Designing a Minibinder Against the Minor Tail Protein

This site on the minor tail protein poses a mixed chemical problem. Its strands and loops interleave greasy side chains with hydroxyls, charges and exposed backbone, so a binder must cover nonpolar surface without leaving buried polar groups unpaired. Every structure here is predicted, and every binding outcome is inferred from those predictions rather than measured.

Target sequence: MGASLYPPPTQGVETTSSGFTIADSTQFSLSSFSARRFNGVVSFQVFLSVLKTISAGSTAPYNLPDVTVGTLPAGWRPSMTQTAIFSTGYADGEADVRSDGTIVLRTTNTYSLRNATDGSGGVADNIILSCTFVQ

Starting binder, 66 residues with two helices facing the target: HFHYQQQQYFQYIFEAMDQQFRQFYKKYGNKNKKGKKKFGAKLRKRFRRQFLRALRLLLQAQQQQQ

The two are predicted to dock like this:
Amino acid sequence: MGASLYPPPTQGVETTSSGFTIADSTQFSLSSFSARRFNGVVSFQVFLSVLKTISAGSTAPYNLPDVTVGTLPAGWRPSMTQTAIFSTGYADGEADVRSDGTIVLRTTNTYSLRNATDGSGGVADNIILSCTFVQ
Amino acid sequence: HFHYQQQQYFQYIFEAMDQQFRQFYKKYGNKNKKGKKKFGAKLRKRFRRQFLRALRLLLQAQQQQQ
């Protein structure tokens, strides 16, 4: 991205790093959450660790099942479903951010979300998931 | 007034998404330097699409206020 001619606004920008809840703490752990809001435009990023491998299906269509990772705090949710971007550095895809705040991983490039220490794909994957949307 | 407000929204969205992209690159960029999967190309395309979508929705909202 090129350099901006104007500095970004600093007044009227709300921030939070709390209130994100993990859907299943046996499958994911929350590393960090942060969000900013400027006049109803929200930007957030969530860092997660994969605690339990979620494998791609062995039959067509071979994608991961849809996986709910967590829920945005109230007041930081969209009015309609938005598309978020996620990556583990290996598995890349998109997720739904729903109006009730739930975030569901929808698509991957057919790769699994992994947690392995020996022989099945390395160490625990980290997920970065981010979205910018108009409320 | 309208142009100034529009520029503030553009700067906010641009910086927010640039910061998000930088986090992905910082974490994963060197891991995809070689091999069948190149980090950056597909990710940049996804971010560009999201940026344009957010911008379009913002502009539509502003036009309806006029």

Each variant is made from the baseline, the best design so far, and compared with it. Residues belong to the binder unless marked as the target's.

Problem: What does A16T+F39W, one replacement in each helix, do to the starting design?

Solution: Computed binding goes down. A16 only grazes target R36 and S43, and F39 grazes target S87. The larger side chains may fit poorly, but the variant cannot be placed reliably, so the cause is unclear.

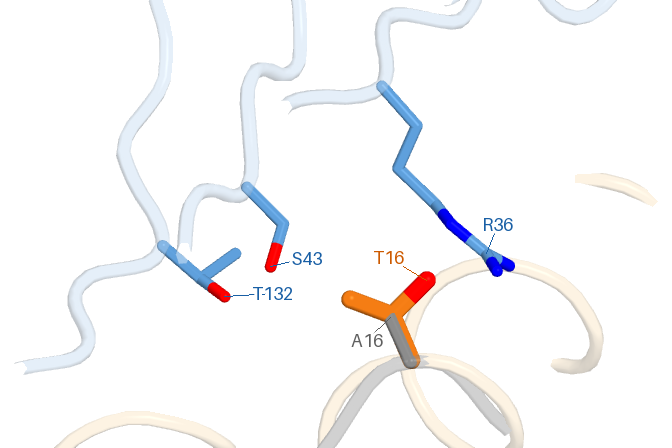
A16T beside target R36, S43 and T132, with the old side chain gray, the new one orange and target residues blue. In every panel, a dashed line is a polar contact in that particular model; the text follows the consensus of the predictions, so the two can differ.

Problem: How does Y12N+Q19R, in the first helix, fare?

Solution: It is predicted to bind more weakly, with no dependable pose. Y12 lies against target P9, R36, R37, F38 and V41, a patch asparagine is probably too small to cover. Q19 hydrogen bonds to target R36, which arginine might repel.

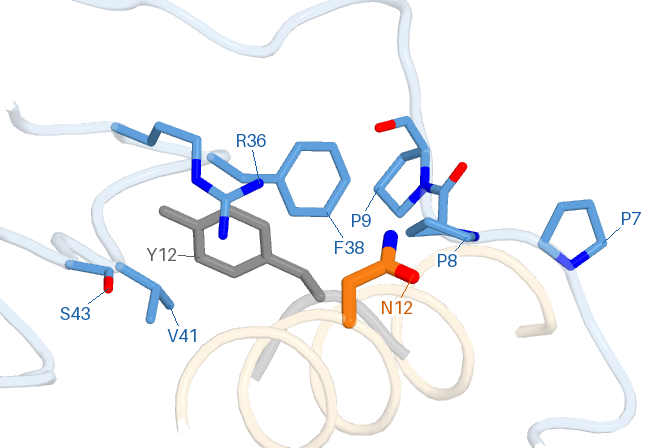
Y12N overlaid on the baseline pose, near target P9, R36, F38 and V41.

Problem: What follows from Q23Y+L43A+F47N, spanning both helices?

Solution: Computed binding drops sharply, and the docking becomes uncertain. Q23 rests on target Q45 and F47. Binder F47 covers target I85, which L43 brushes, so shrinking both may expose that greasy spot.

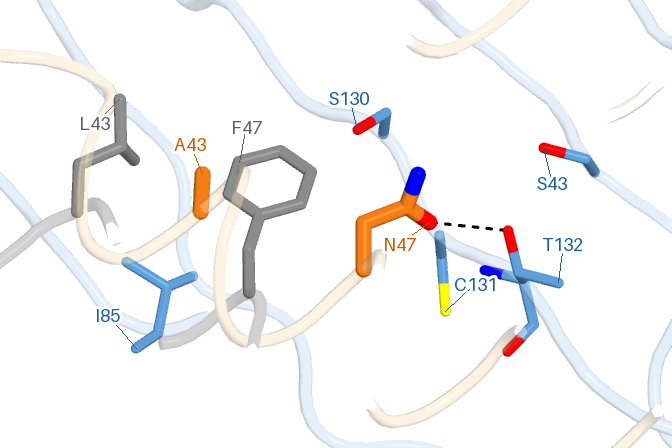
F47N and L43A, with target I85, S130 and T132.

Problem: Does D18E+Q50G+L58R help or hurt?

Solution: It is predicted to be very harmful. D18 touches target M1, L58 skims target V134, and Q50 hydrogen bonds to the backbone of target T83 and T132. No clear pose emerges, but glycine is a suspect, since it lacks the side-chain amide and tends to loosen helices.

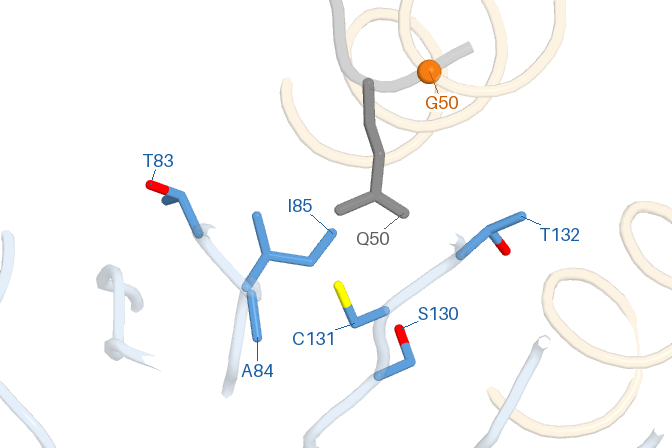
Q50G, with target T83, I85, C131 and T132.

Problem: What about K37R+Q50E, in the second helix?

Solution: A much weaker binder is expected, its position unresolved. K37 has no lasting target contact, which casts suspicion on Q50E. Glutamate matches glutamine in size but cannot donate hydrogen bonds to backbone carbonyls, and its charge is costly to bury.

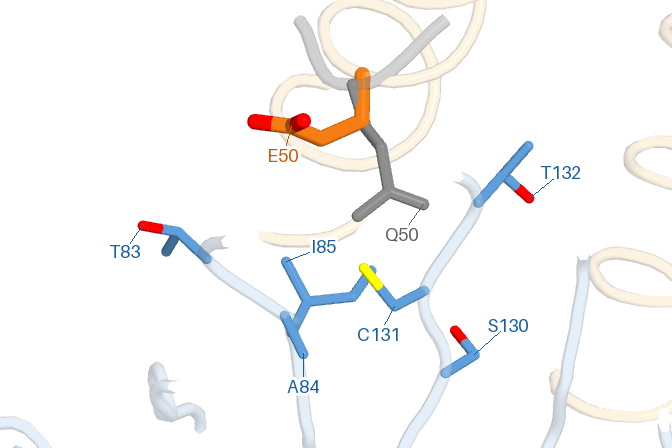
Q50E, with target T83, I85, C131 and T132.

Problem: How does F24L+K36E compare with the baseline?

Solution: Computed binding falls. F24 spreads over target I85, F86, S87 and I128, while K36 has no steady partner. The lost ring or the reversed charge could matter, and without a trustworthy pose the contacts cannot decide.

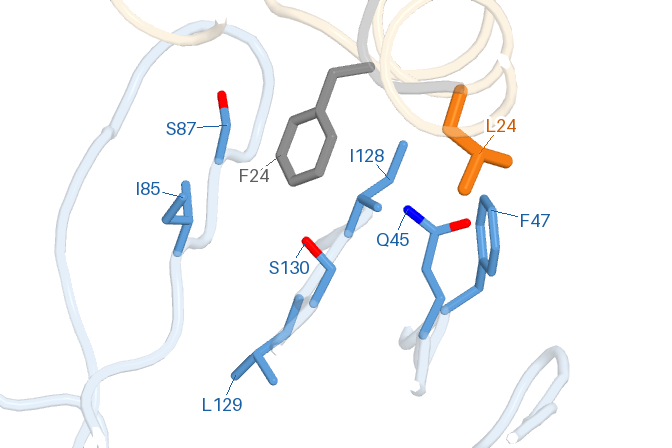
F24L overlaid on the baseline pose, near target I85, S87 and I128.

Problem: What does Y4F+A16L+F24L, all in the first helix, do?

Solution: The variant is predicted to bind far more weakly. Y4, which touches target Y6, loses its hydroxyl, while bulk is added near target R36 and S43 and removed near target I85. With the new arrangement uncertain, no single replacement can be blamed.

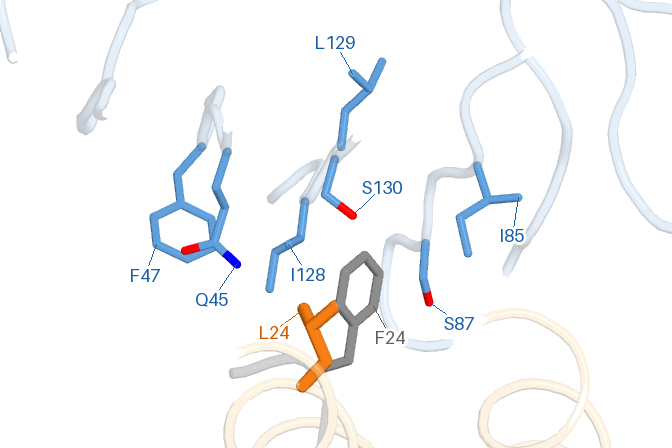
F24L, with target I85, S87 and I128.

Problem: E15Q+K36T removes two charges. What happens?

Solution: The pair is predicted to be harmless, but brings no gain and is not kept. Q15 leans on target P8 as E15 does, suggesting that this contact needs no charge. Position 36 stays out of the interface.

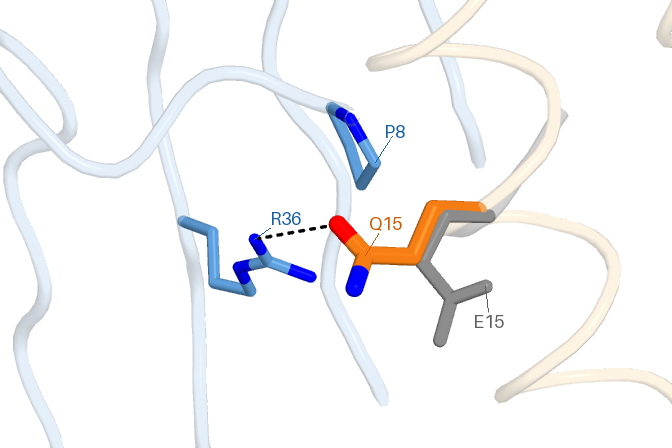
E15Q, with target P8 and R36.

Problem: How does I13F+A16L+Y28Q, along the first helix, fare?

Solution: Computed binding goes down, leaving no reliable pose. I13 touches target V41, and Y28 lies along target S87, T88 and G89, hydrogen bonding to the backbone of target S87 and N126. Glutamine may fall short of those partners, or the larger F13 and L16 may sit awkwardly.

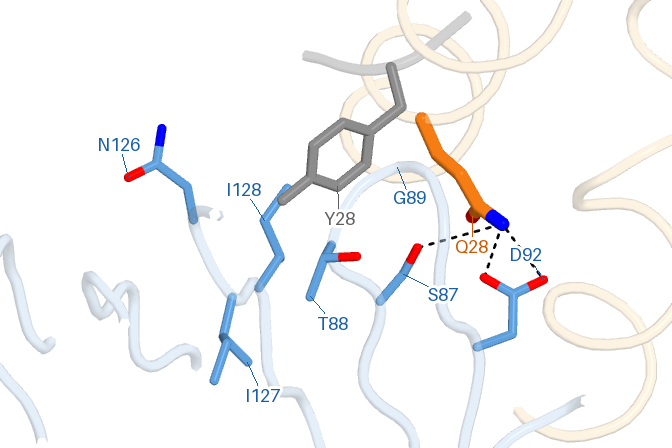
Y28Q, with target S87, T88, G89 and N126.

Problem: What does Y9N+G29K, in the first helix and the connecting loop, do?

Solution: It is predicted to bind more tightly and becomes the baseline. N9 keeps the hydrogen bond to target N39 but gives up tyrosine's packing against target F38, N39 and V41. Elsewhere, L58 now reaches target V41. K29 makes no steady contact, though replacing glycine could stiffen the loop, so either replacement may be responsible.

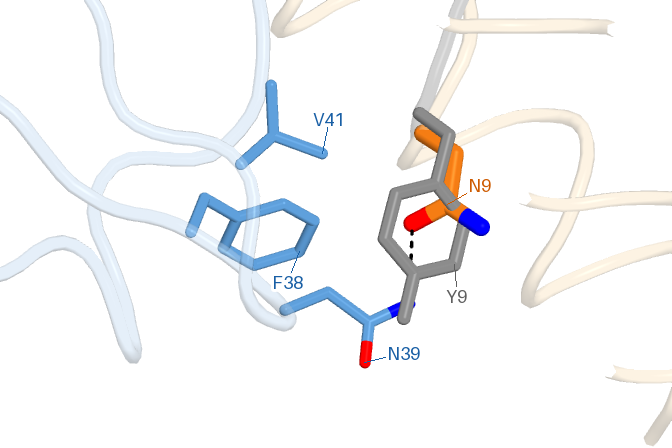
Y9N, with target F38, N39 and V41.

Problem: What comes of Y12F+M17A, in the first helix?

Solution: Computed binding holds about level, and the baseline stays. F12 loses tyrosine's hydrogen bonds to the target backbone but covers the same patch plus target V13, suggesting that the ring matters more than the hydroxyl. A17 loses methionine's contact with target T132.

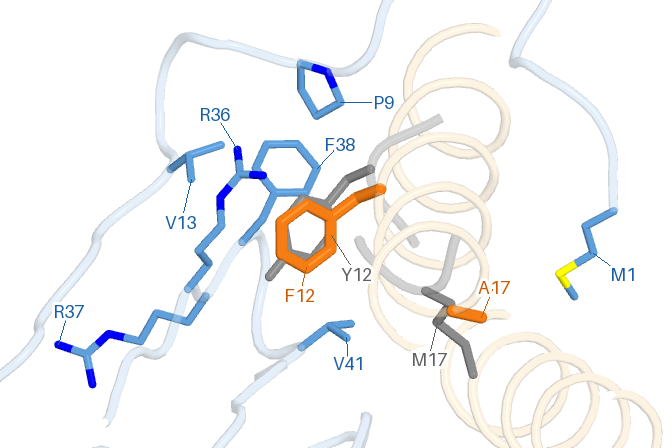
Y12F and M17A, with target P9, V13, R36, F38 and V41.

Problem: How does Q20S+A54F, one replacement per helix, compare?

Solution: It is expected to be a far weaker binder, with no settled placement. Q20 hydrogen bonds to target S43, T132 and the backbone of target F44, a network serine is probably too short to span. Phenylalanine might also crowd target V134, which A54 just grazes.

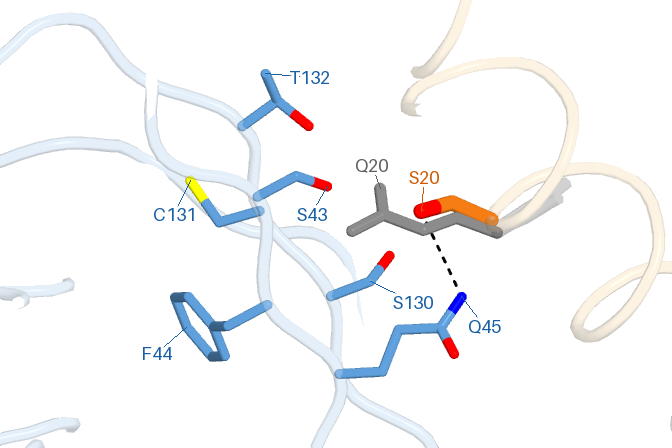
Q20S, with target S43, F44 and T132.

Problem: What is the effect of Q19S+Q20R+F39M?

Solution: Computed binding falls steeply, and the new contacts cannot be read. Arginine may be too long for the polar niche of Q20, and its side chain cannot accept hydrogen bonds. Serine may lose Q19's bond to target R36, while F39 has only light contact with target S87 and D92 to lose.

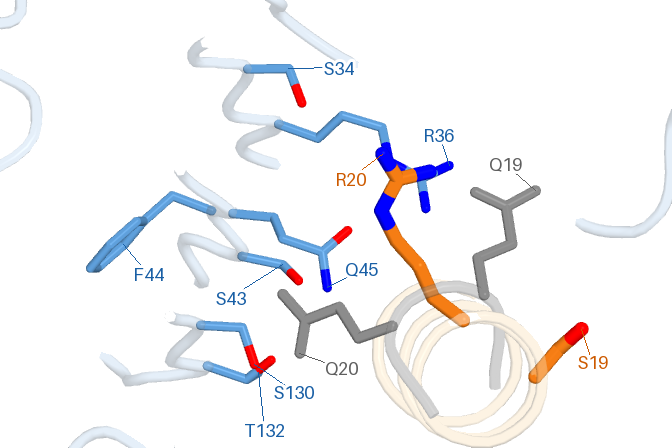
Q20R and Q19S overlaid on the baseline pose, near target R36, S43 and T132.

Problem: N9Y+E15R+F47H includes a return to the original tyrosine. What results?

Solution: The set is predicted to be very harmful and yields no convincing pose. Besides undoing the asparagine beside target N39, it reverses a charge beside target P8 and puts a more polar ring at target I85. Each could contribute.

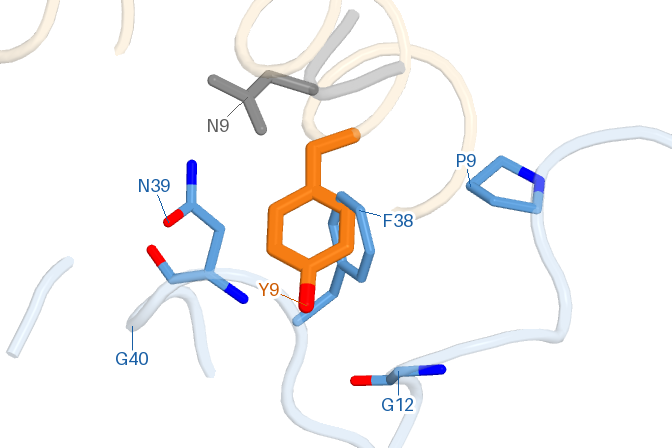
N9Y overlaid on the baseline pose, near target F38 and N39.

Problem: What does Y12F+K27N, in the first helix, do?

Solution: Computed binding goes up, and both replacements are carried forward. F12 again adds target V13 to its patch. N27 touches only target I128, dropping lysine's contacts with target S87, T88 and N126, while K31 gains a hydrogen bond to the backbone of target T88 and packs against target Y90. That rearrangement may explain the gain, though neither replacement is tested alone.

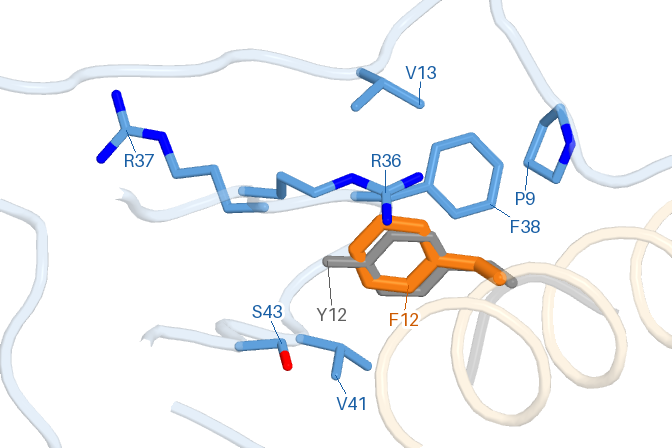
Y12F, with target P9, V13, R36, F38 and V41.

Problem: How does F12M+Q23H+Q50S, across both helices, fare?

Solution: Much weaker binding is predicted, and the docking is unclear. Methionine lacks the flat ring that lies by target F38, and serine probably cannot bridge the backbone of target T83 and T132. The effect of histidine near target Q45 cannot be separated from these.

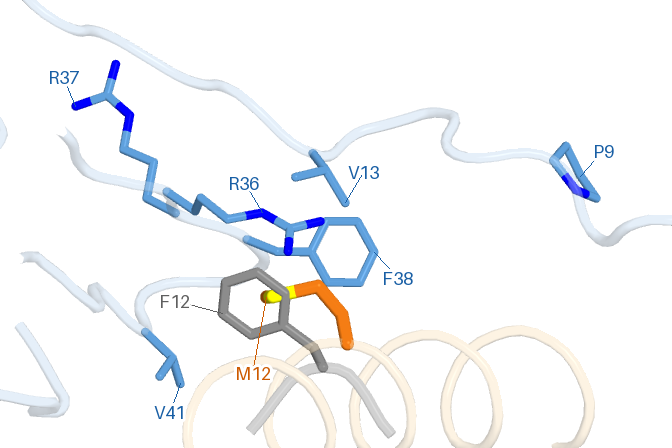
F12M, with target P9, V13, R36, F38 and V41.

Problem: A16M+A61K lengthens a side chain in each helix. What happens?

Solution: The pair is predicted to be helpful and joins the baseline. M16 packs against target R36 and S43, which alanine hardly reaches, and K61 makes a new contact with target V134. Flexible, unbranched methionine may fit better than threonine or leucine, although each is tried alongside other replacements.

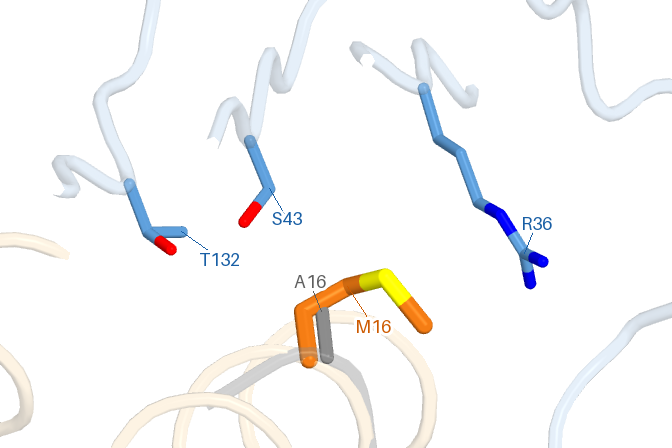
A16M, with target R36, S43 and T132.

Problem: What follows from F24L+N27L+L57A, across both helices?

Solution: A stronger binder is expected, and all three are kept. L24 covers less than phenylalanine but retains target I85 and I128, while L27 extends over target S87, G89 and I128. Y28 gains hydrogen bonds to target S87 and D92, K31 lets go of target T88 and Y90, and A57 still touches target V134. L27 may make up for the missing ring, which would explain why F24L fares differently here than in earlier variants.

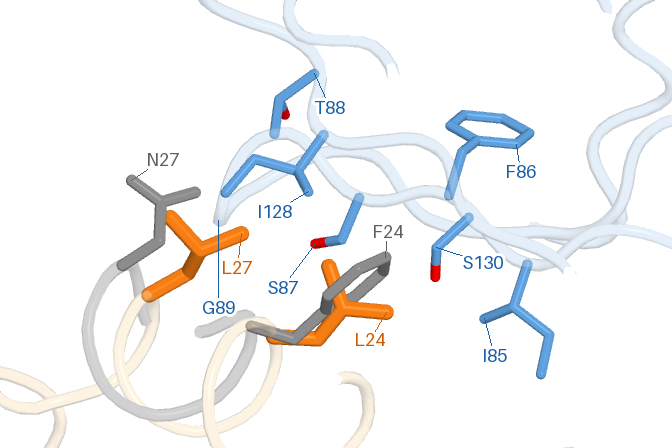
F24L and N27L, with target I85, S87, G89 and I128.

The best design overall carries Y9N+Y12F+A16M+F24L+K27L+G29K+L57A+A61K and is predicted to bind far more tightly than the start, with a confidently modelled interface.

Final sequence: HFHYQQQQNFQFIFEMMDQQFRQLYKLYKNKNKKGKKKFGAKLRKRFRRQFLRALRALLQKQQQQQ

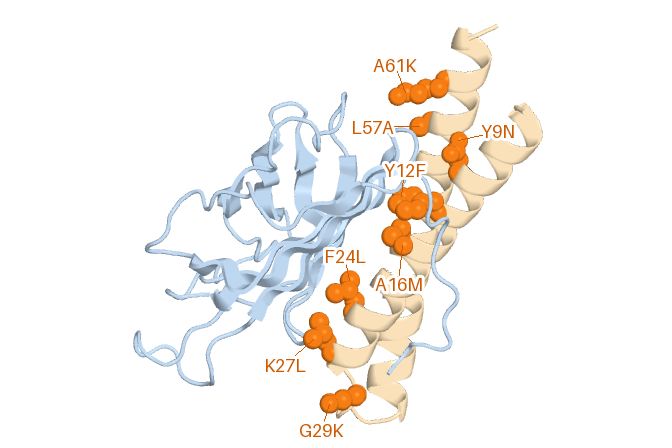
The final complex, with the target pale blue, the binder pale orange and side chains that differ from the start as orange spheres.

The predictions favor glutamines at positions 20 and 50, whose neutral amides hydrogen bond to the target strands around S43, T83 and T132. Around these they favor nonpolar cover: an aromatic ring at 12 by target F38 and V41, methionine at 16 by target R36, phenylalanine at 47 on target I85, and leucines together at 24 and 27 by target I128. Among the other polar contacts, N9 pairs with target N39, Y28 bonds to target S87 and D92, and the unvaried K42, R46 and R49 form salt bridges with the acidic patch of target D92 and E94.

Because the replacements come in groups, these preferences are inferences. The predictions argue against shortening or charging either glutamine, removing the ring at 12 or 28, making position 47 polar, and shrinking position 24 without nonpolar support beside it.